# Reading an antibody interface with a fibronectin type-III domain

The starting design is an antibody Fv that sits against strands and loops of a fibronectin type-III domain-containing protein from Aculeata. No binder here has been made or tested; all structures and binding effects are predictions.

Target: MGGGGSVQMPTGKPIITSAHNTSATSIYLAWKAPSPDTIHGEFLGYRIGYKPRDKPHMEEKEVYIRNPAIDNHTIRNLQTYTQYLVSLQVFNPEGHGPATTISVMTDEGEVVPFNHPIPGIRPLT

Starting design: VH: EVQLVQSGAEVKKPGASVKVSCKASGYTLTDYDMHWVRQAPGQGLEWIGGIYRYPGGTKYRRKFQGRVTMTADTSTSTVYMELSSLRSEDTAVYYCTRKETPGLFSGLGYWGQGTLVTVSS VL: DVQVTQSPSSLSASVGDRVTITCRSSQSDVEIIDPGFLSWYLHKPGKAPQLLIYGASTRASGVPDRFSGSGSGTDFTLTISSLQPEDFATYYCLQLLQSSATFGQGTKVEIK

Co-folded model of the target and the binder:
């Protein structure tokens, strides 16, 4: 075992407060940080991992946000009408903590009947 | 002294499977992720997948999904990579490798000596 | 899938030359890419790869001072300040993330 001090991976996980598609190719996430006492080192920020749900052993695409003050993010360039497994973790220099994992579906795209507005859905532009 | 010692060269026919071993010494096997990397003749280095200590389990490069299985035997401090349905393009030197130091930002500092797998009819 | 692109693919140089190899990691995603995931390797035929640089700029143990790394965001550079005979090899960058890893295509450094 290497290392010059008592450092461990984080033990707390973020709490996802919002998770939904924002388009056919994007997903919005918002969260709260875990207790500072669970970081166990320098709080570097967040890792987001994501992949299509039907491929559980496939490598994830990963986003690293090296700013612990950030509490939201939009994942872009996703496949349409696809269910994604999305994982969110904090990290310190030793590694990442336990993940909060959710499933979110992207929209199929803008298929709205002509001259038939639907409440709560923005009109076609 | 950290050492990774791999099993010897293998010659296989298309459609067969190969299982390469990597015996680790000088550290506790479960304290570090273990990765597998290969290099086919005339090609660059290619990551195949790894066994991860946290949260545990395995991850594989998409092109190997369904053909590769990585396992560990902690009682013998040995990691295995099995590649099935072999094709001629799987001819390569296969390496096991581990990070040099603990921590997120370390690099792959320890490498096995390599195992040549030759797939020919 | 993540792509990591090295350039040049090969170069010819003489002992004593300054050599620079570049690596561009990840796609056009605007997300912060932590330089700490980028490492550099030297590889010679018949031998295992050797770690040179990790964390974009930290030399591994035993690596001579002539090797240096730099960069941030998506663009990274390995510099050999004065090429030695033992430095003729193929060099790779690696983006080593927590659930995946991607090597660049490699840069072969040959004797002029």
């Amino acid at each position: 075992m290497g290392g010059g001090g008592s450092v461990q991976m984080p033990t707390g996980k973020p709490i996802i407060t919002s998770a939904h598609n924002t388009s056919a190719t994007s997903i919005y996430l918002a969260w709260k940080a875990p207790s500072p006492d669970t970081i166990h080192g320098e709080f570097l920020g967040y890792r987001i991992g994501y992949k299509p749900r039907d491929k559980p052993h496939m490598e994830e695409k990963e986003v690293y946000i090296r700013n612990p003050a950030i509490d939201n993010h939009t994942i872009r360039n996703l496949q349409t009408y696809t269910q994604y497994l999305v994982s969110l973790q904090v990290f310190n220099p030793e590694g990442h903590g336990p993940a909060t994992t959710i499933s979110v579906m992207t929209d199929e795209g803008e298929v709205v009947p002509f001259n038939h507005p639907i409440p709560g859905i923005r009109p076609l532009t | 002294e950290v050492q990774l010692v791999q099993s010897g060269a293998e010659v296989k026919k298309p459609g067969a499977s190969v299982k390469v071993s990597c015996k680790a010494s000088g550290y506790t096997l479960t304290d570090y992720d273990m990765h597998w990397v290969r290099q086919a003749p005339g090609q660059g280095l290619e990551w195949i997948g790894g066994i991860y200590r946290y949260p545990g389990g395995t991850k594989y490069r998409r092109k190997f999904q369904g053909r590769v299985t990585m396992t560990a035997d902690t009682s013998t401090s040995t990691v295995y990579m099995e590649l099935s349905s072999l094709r001629s393009e799987d001819t390569a030197v296969y390496y096991c490798t581990r990070k040099e130091t603990p921590g997120l930002f370390s690099g792959l500092g320890y490498w096995g000596q390599g195992t040549l797998v030759t797939v020919s009819s | 899938d993540v792509q990591v692109t090295q350039s040049p693919s090969s170069l010819s140089a003489s002992v004593g030359d300054r050599v620079t190899i570049t690596c561009r990691s990840s796609q056009s995603d605007v997300e912060i890419i932590d330089p700490g995931f980028l490492s550099w390797y030297l590889h010679k035929p018949g031998k295992a790869p050797q770690l040179l640089i990790y964390g974009a700029s930290t030399r591994a143990s035993g690596v001579p001072d002539r090797f240096s790394g730099s960069g941030s965001g998506t663009d990274f550079t390995l510099t050999i300040s004065s090429l030695q005979p033992e430095d003729f090899a193929t060099y790779y960058c690696l983006q080593l993330l927590q659930s995946s890893a991607t090597f660049g295509q490699g840069t072969k450094v040959e004797i002029k």

Binder residues carry H: (heavy) or L: (light), target residues have no prefix, and numbering is sequential along each chain.

In CDR-H3, H:Leu104 rests on Phe91 and H:Phe105 on Leu44. CDR-L3 hydrogen-bonds to Arg47, Glu62 and His96, while CDR-L1 covers Val63, Tyr64 and Arg66. Each design modifies the parent sequence, meaning the best so far.

## H:Gly103 to Leu

Problem: How does CDR-H3 respond to a bulky hydrophobic side chain?

Solution: The modelled interaction gets weaker. Glycine only grazes Pro93 and Glu94, and the variant has no reliable pose. Leucine may be a poor neighbour for the charged Glu94.

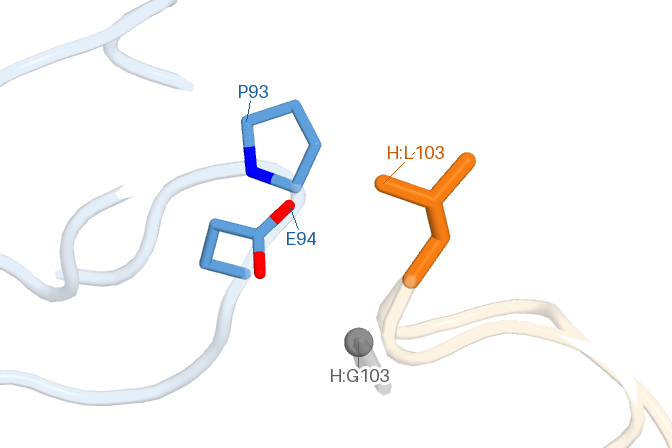
H:Gly103 to Leu beside Pro93 and Glu94, with the old residue gray, the new orange and the target's residues blue. Each close-up shows one of several predicted models, with close polar atoms joined by dashes; some don't hold up in repeat predictions, and the text doesn't count them.

## L:Ser99 to Asn

Problem: Can an amide replace this CDR-L3 hydroxyl?

Solution: Asparagine is predicted to weaken binding. Serine hydrogen-bonds to Arg47 and Glu62. The new contacts are uncertain, but a longer side chain may miss that geometry.

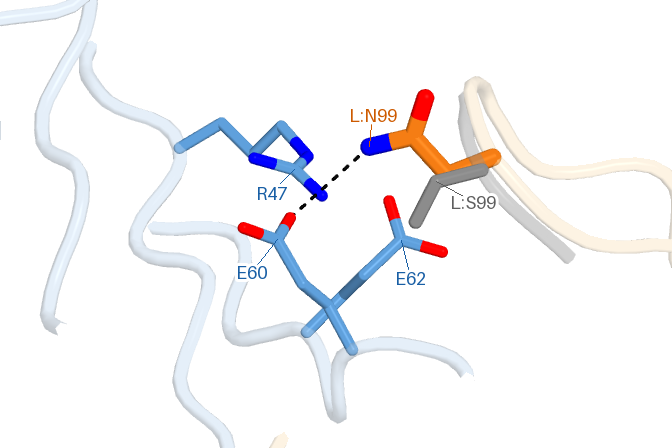
L:Ser99 to Asn with Arg47, Glu60 and Glu62.

## H:Thr58 to Ile and L:Ser100 to Leu

Problem: What if hydroxyls in CDR-H2 and CDR-L3 give way to hydrocarbon?

Solution: The design is a far poorer predicted binder, with no dependable pose. H:Thr58 merely brushes His57, whereas L:Ser100 lies against Glu59 and hydrogen-bonds to Glu62. Losing that bond is a plausible cause, though neither substitution is isolated.

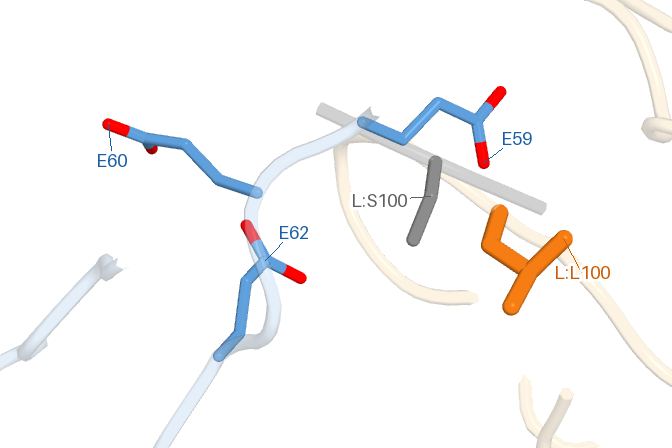
L:Ser100 to Leu with Glu59, Glu60 and Glu62.

## L:Leu97 to Phe

Problem: Does an aromatic ring suit this CDR-L3 position?

Solution: It greatly underperforms in silico. Leucine rests against Glu62, while the variant cannot be placed confidently. A rigid, nonpolar ring may fit badly beside that carboxylate.

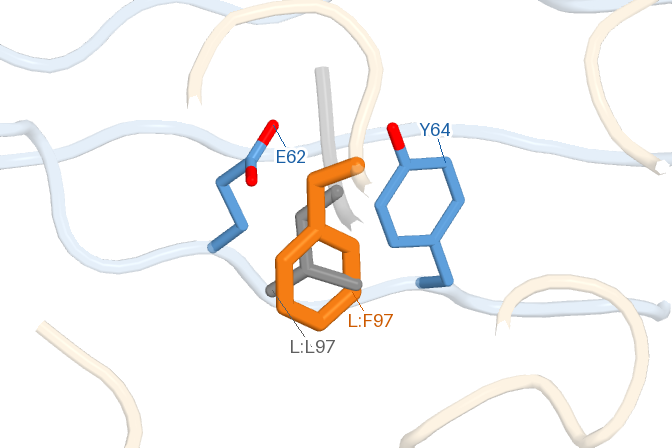
L:Leu97 to Phe with Glu62 and Tyr64.

## L:Leu97 to Pro

Problem: How does compact proline fare there?

Solution: Proline is predicted to impair binding. Its pose is unresolved, but it may lose leucine's reach toward Glu62 or bend the loop.

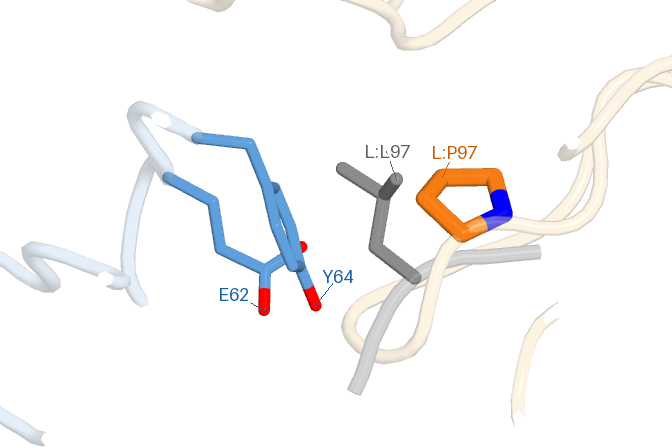
L:Leu97 to Pro with Glu62 and Tyr64.

## L:Ser100 to Pro

Problem: What about proline further along CDR-L3?

Solution: The modelled interaction gets much weaker, and no trustworthy pose emerges. Proline lacks the hydroxyl that bonds to Glu62, as did leucine here, suggesting that this bond matters.

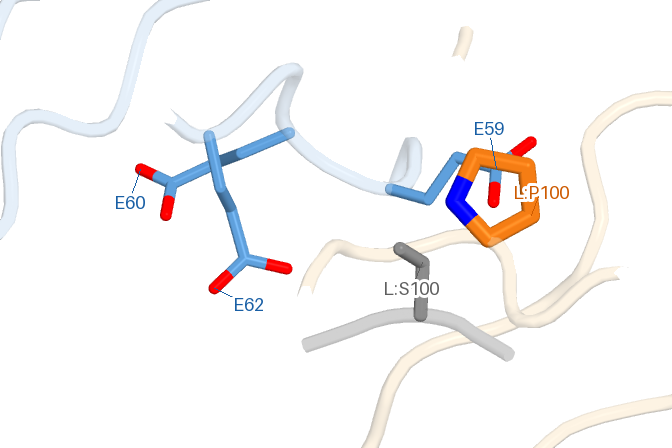
L:Ser100 to Pro, overlaid on the parent's pose, with Glu59, Glu60 and Glu62.

## H:Thr58 to Ser and L:Phe37 to His

Problem: What follows from trimming a CDR-H2 methyl and making a CDR-L1 ring polar?

Solution: The pair underperforms in silico. In the parent, H:Thr58 skims His57 and L:Phe37 leans on Tyr64. Histidine may pack less well, but with two substitutions and an uncertain pose, the cause stays open.

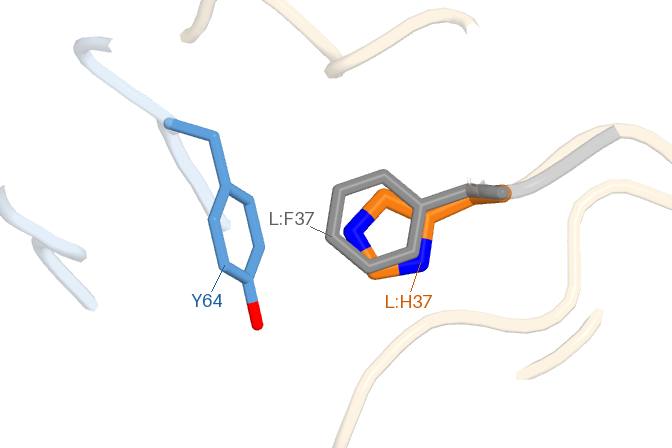
L:Phe37 to His, overlaid on the parent's pose, with Tyr64.

## H:Arg53 to Met

Problem: Can this CDR-H2 side chain do without its charge?

Solution: Methionine is predicted to weaken binding greatly. Arginine makes only glancing contact with Met9 and Glu94, and the variant has no reliable pose, so contacts explain little. Longer-range attraction to Glu94 may contribute.

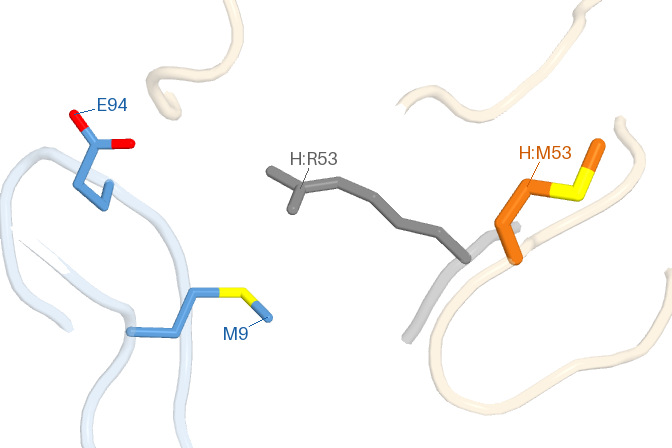
H:Arg53 to Met, overlaid on the parent's pose, with Met9 and Glu94.

## H:Gly103 to Lys

Problem: What does an added positive charge do in CDR-H3?

Solution: Lysine is predicted to strengthen binding, and this design replaces the start as the parent sequence. Where glycine hardly reached Glu94, lysine forms a salt bridge. Given leucine's result, charge probably matters more than bulk.

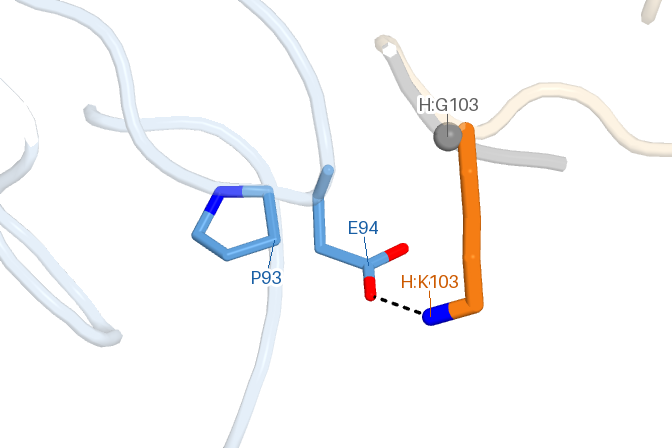
H:Gly103 to Lys with Pro93 and Glu94.

## L:Gln98 to Asn

Problem: What if this CDR-L3 amide is one methylene shorter?

Solution: The result is a far poorer predicted binder. Glutamine lies against Arg47 and His96, hydrogen-bonds to His96, and bonds through its backbone to Glu62. Asparagine's placement is uncertain; its shorter reach may strain this network.

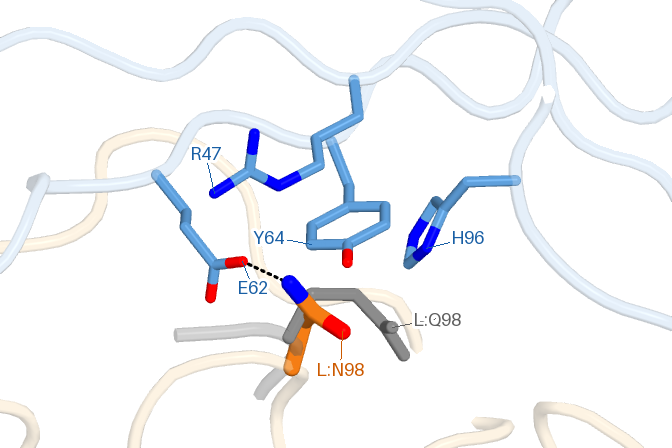
L:Gln98 to Asn with Arg47, Glu62, Tyr64 and His96.

## H:Leu104 to Ile

Problem: Does moving a side-chain branch in CDR-H3 matter?

Solution: This design outperforms in silico and becomes the parent sequence. Isoleucine keeps the Phe91 contact and the backbone hydrogen bond with Pro93, and packs against Pro93 and His96 in place of Gly95. Its shape seems to suit this loop better. Elsewhere, L:Gln98 gains a backbone hydrogen bond to Tyr64, and L:Ser99 meets Glu60.

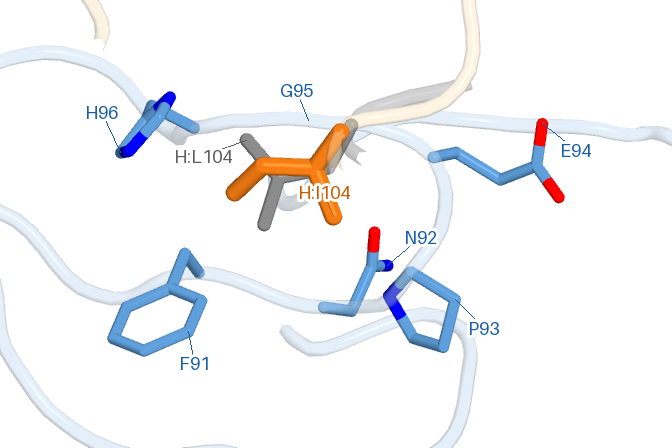
H:Leu104 to Ile with Phe91 through His96.

## L:Gln98 to Asn, with H:Ile104 present

Problem: How does the shorter amide fare in the new parent sequence?

Solution: It is again predicted to impair binding, though less severely. Asparagine keeps the contacts with Arg47, Glu62 and His96 but loses the backbone bond to Tyr64. L:Ser99 also loses a hydrogen bond to Glu62, which new packing of H:Arg53 against Met9 apparently cannot offset.

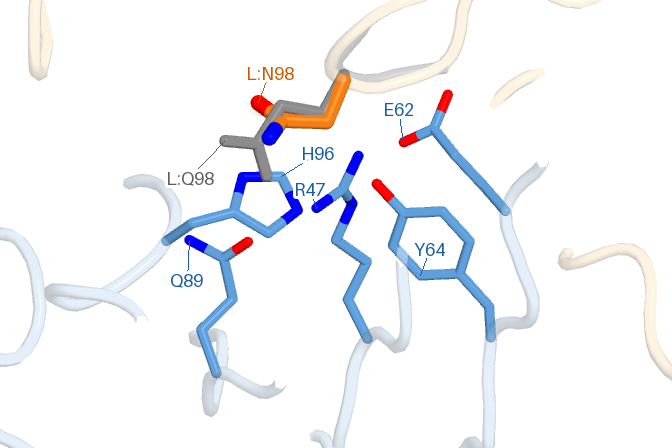
L:Gln98 to Asn with Arg47, Glu62, Tyr64, Gln89 and His96.

## H:Arg53 to Trp and H:Lys103 to Val

Problem: Can hydrophobic side chains replace two heavy-chain charges?

Solution: The modelled interaction gets far weaker, leaving no credible pose. Valine cannot keep the Glu94 salt bridge, and tryptophan removes another positive charge near Glu94. Either substitution could be responsible.

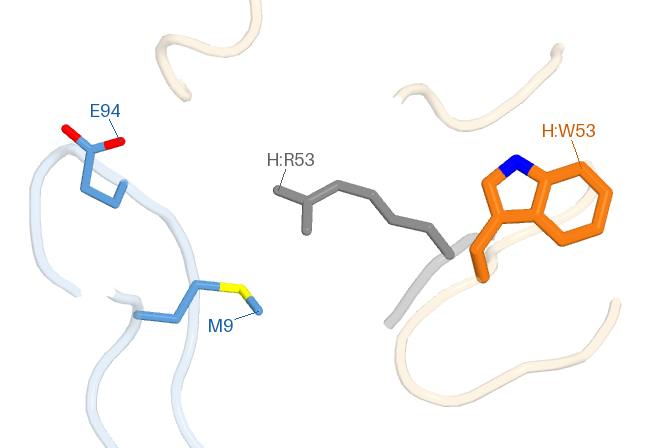
H:Arg53 to Trp, overlaid on the parent's pose, with Met9 and Glu94.

## L:Leu97 to Asn and L:Ser99 to Glu

Problem: What happens when CDR-L3 gains an amide and an acid?

Solution: Together they are predicted to impair binding severely. In the parent, L:Leu97 contacts Glu62 and Tyr64, and L:Ser99 hydrogen-bonds to Arg47, Glu60 and Glu62. Those glutamates may repel the new acid, but the pose is uncertain and asparagine's share unknown.

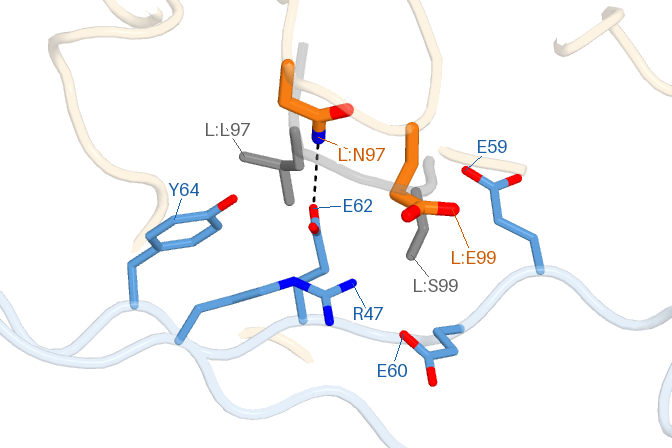
L:Leu97 to Asn and L:Ser99 to Glu with Arg47, Glu59, Glu60, Glu62 and Tyr64.

## H:Phe105 to Met

Problem: Can a flexible chain stand in for this CDR-H3 ring?

Solution: Methionine underperforms in silico by a wide margin. Phenylalanine presses against Leu44, whereas methionine only brushes Leu44 and Arg66. Heavy-chain contacts with His57 and Met58 also disappear, so the ring may help orient the binder.

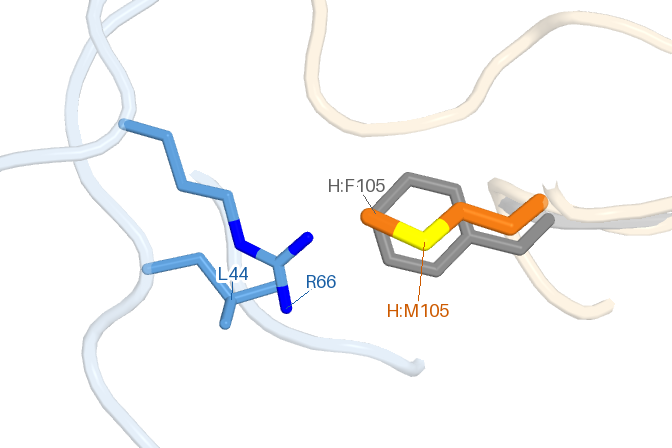
H:Phe105 to Met with Leu44 and Arg66.

## H:Lys59 to Arg

Problem: What does exchanging basic residues do in CDR-H2?

Solution: Predicted binding is about the same, and the parent sequence stays. Both residues sit near the like-charged Lys51. Arginine adds contact with Glu59 while H:Tyr54 loses Met9, changes that may cancel.

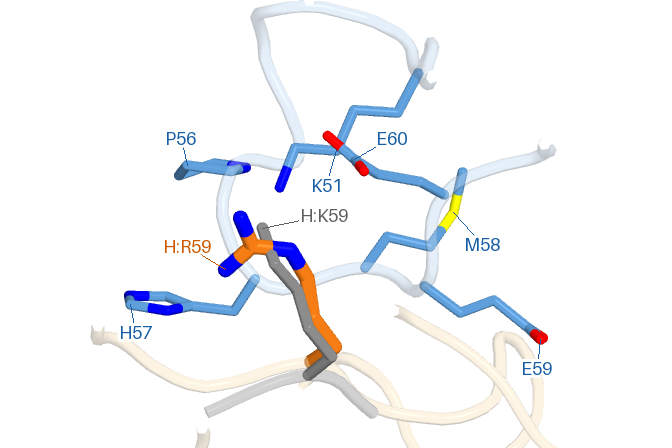
H:Lys59 to Arg with Lys51 and Pro56 through Glu60.

## H:Gly56 to Ala and L:Leu97 to Arg

Problem: What comes of adding a methyl in CDR-H2 and a positive charge in CDR-L3?

Solution: The design is a better predicted binder, and both substitutions carry forward. Arginine trades leucine's packing against Glu62 and Tyr64 for a Glu62 salt bridge, while neither H:Gly56 nor its replacement steadily touches the target. CDR-L1 gains contacts with Lys61, Glu62 and Asn77. The heavy chain loses contacts with His57 and Glu59, but H:Lys59 is no longer close to Lys51. The salt bridge is a plausible contributor, although alanine could act through loop shape.

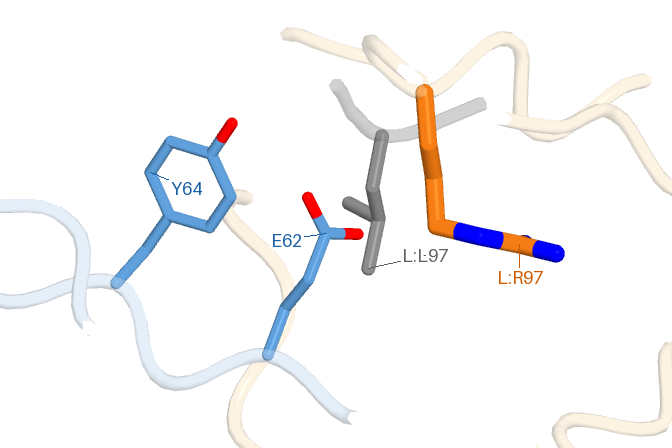
L:Leu97 to Arg with Glu62 and Tyr64.

## What this target wants

The best design combines H:Gly56 to Ala, H:Gly103 to Lys, H:Leu104 to Ile and L:Leu97 to Arg. It is a far better predicted binder than the start, with a confidently modelled interface.

Final design: VH: EVQLVQSGAEVKKPGASVKVSCKASGYTLTDYDMHWVRQAPGQGLEWIGGIYRYPAGTKYRRKFQGRVTMTADTSTSTVYMELSSLRSEDTAVYYCTRKETPKIFSGLGYWGQGTLVTVSS VL: DVQVTQSPSSLSASVGDRVTITCRSSQSDVEIIDPGFLSWYLHKPGKAPQLLIYGASTRASGVPDRFSGSGSGTDFTLTISSLQPEDFATYYCLQLRQSSATFGQGTKVEIK

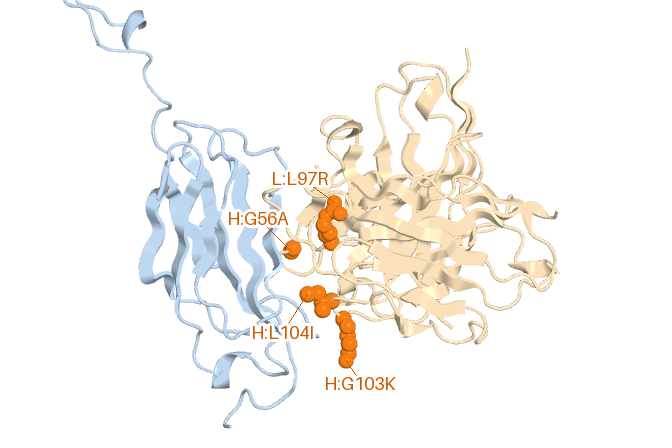
The final complex, with the target pale blue, the binder pale orange and substituted side chains as orange spheres.

The predictions favor positive charges facing the target's glutamates: H:Lys103 at Glu94, H:Arg53 retained, and L:Arg97 at Glu62, though the last appears only alongside H:Ala56. They also favor well-shaped hydrophobic residues in CDR-H3, with branched H:Ile104 against Phe91 and its adjoining loop, and aromatic H:Phe105, which finally rests on Arg66.

In the light chain, they favor the full reach of L:Gln98 toward His96. Small hydroxyl side chains remain the best tried at L:Ser99 and L:Ser100, although neither is a main contact in the final model. CDR-L1 completes the interface, with L:Ile32 pairing backbones with Glu62 and Tyr64, L:Asp34 bridging to Arg66 and L:Phe37 against Tyr64.

The predictions discourage nonpolar replacements beside Glu62 or Glu94, proline at L:97 or L:100, shortening L:Gln98, removing the H:Phe105 ring and, less certainly, adding an acid near Glu60 and Glu62.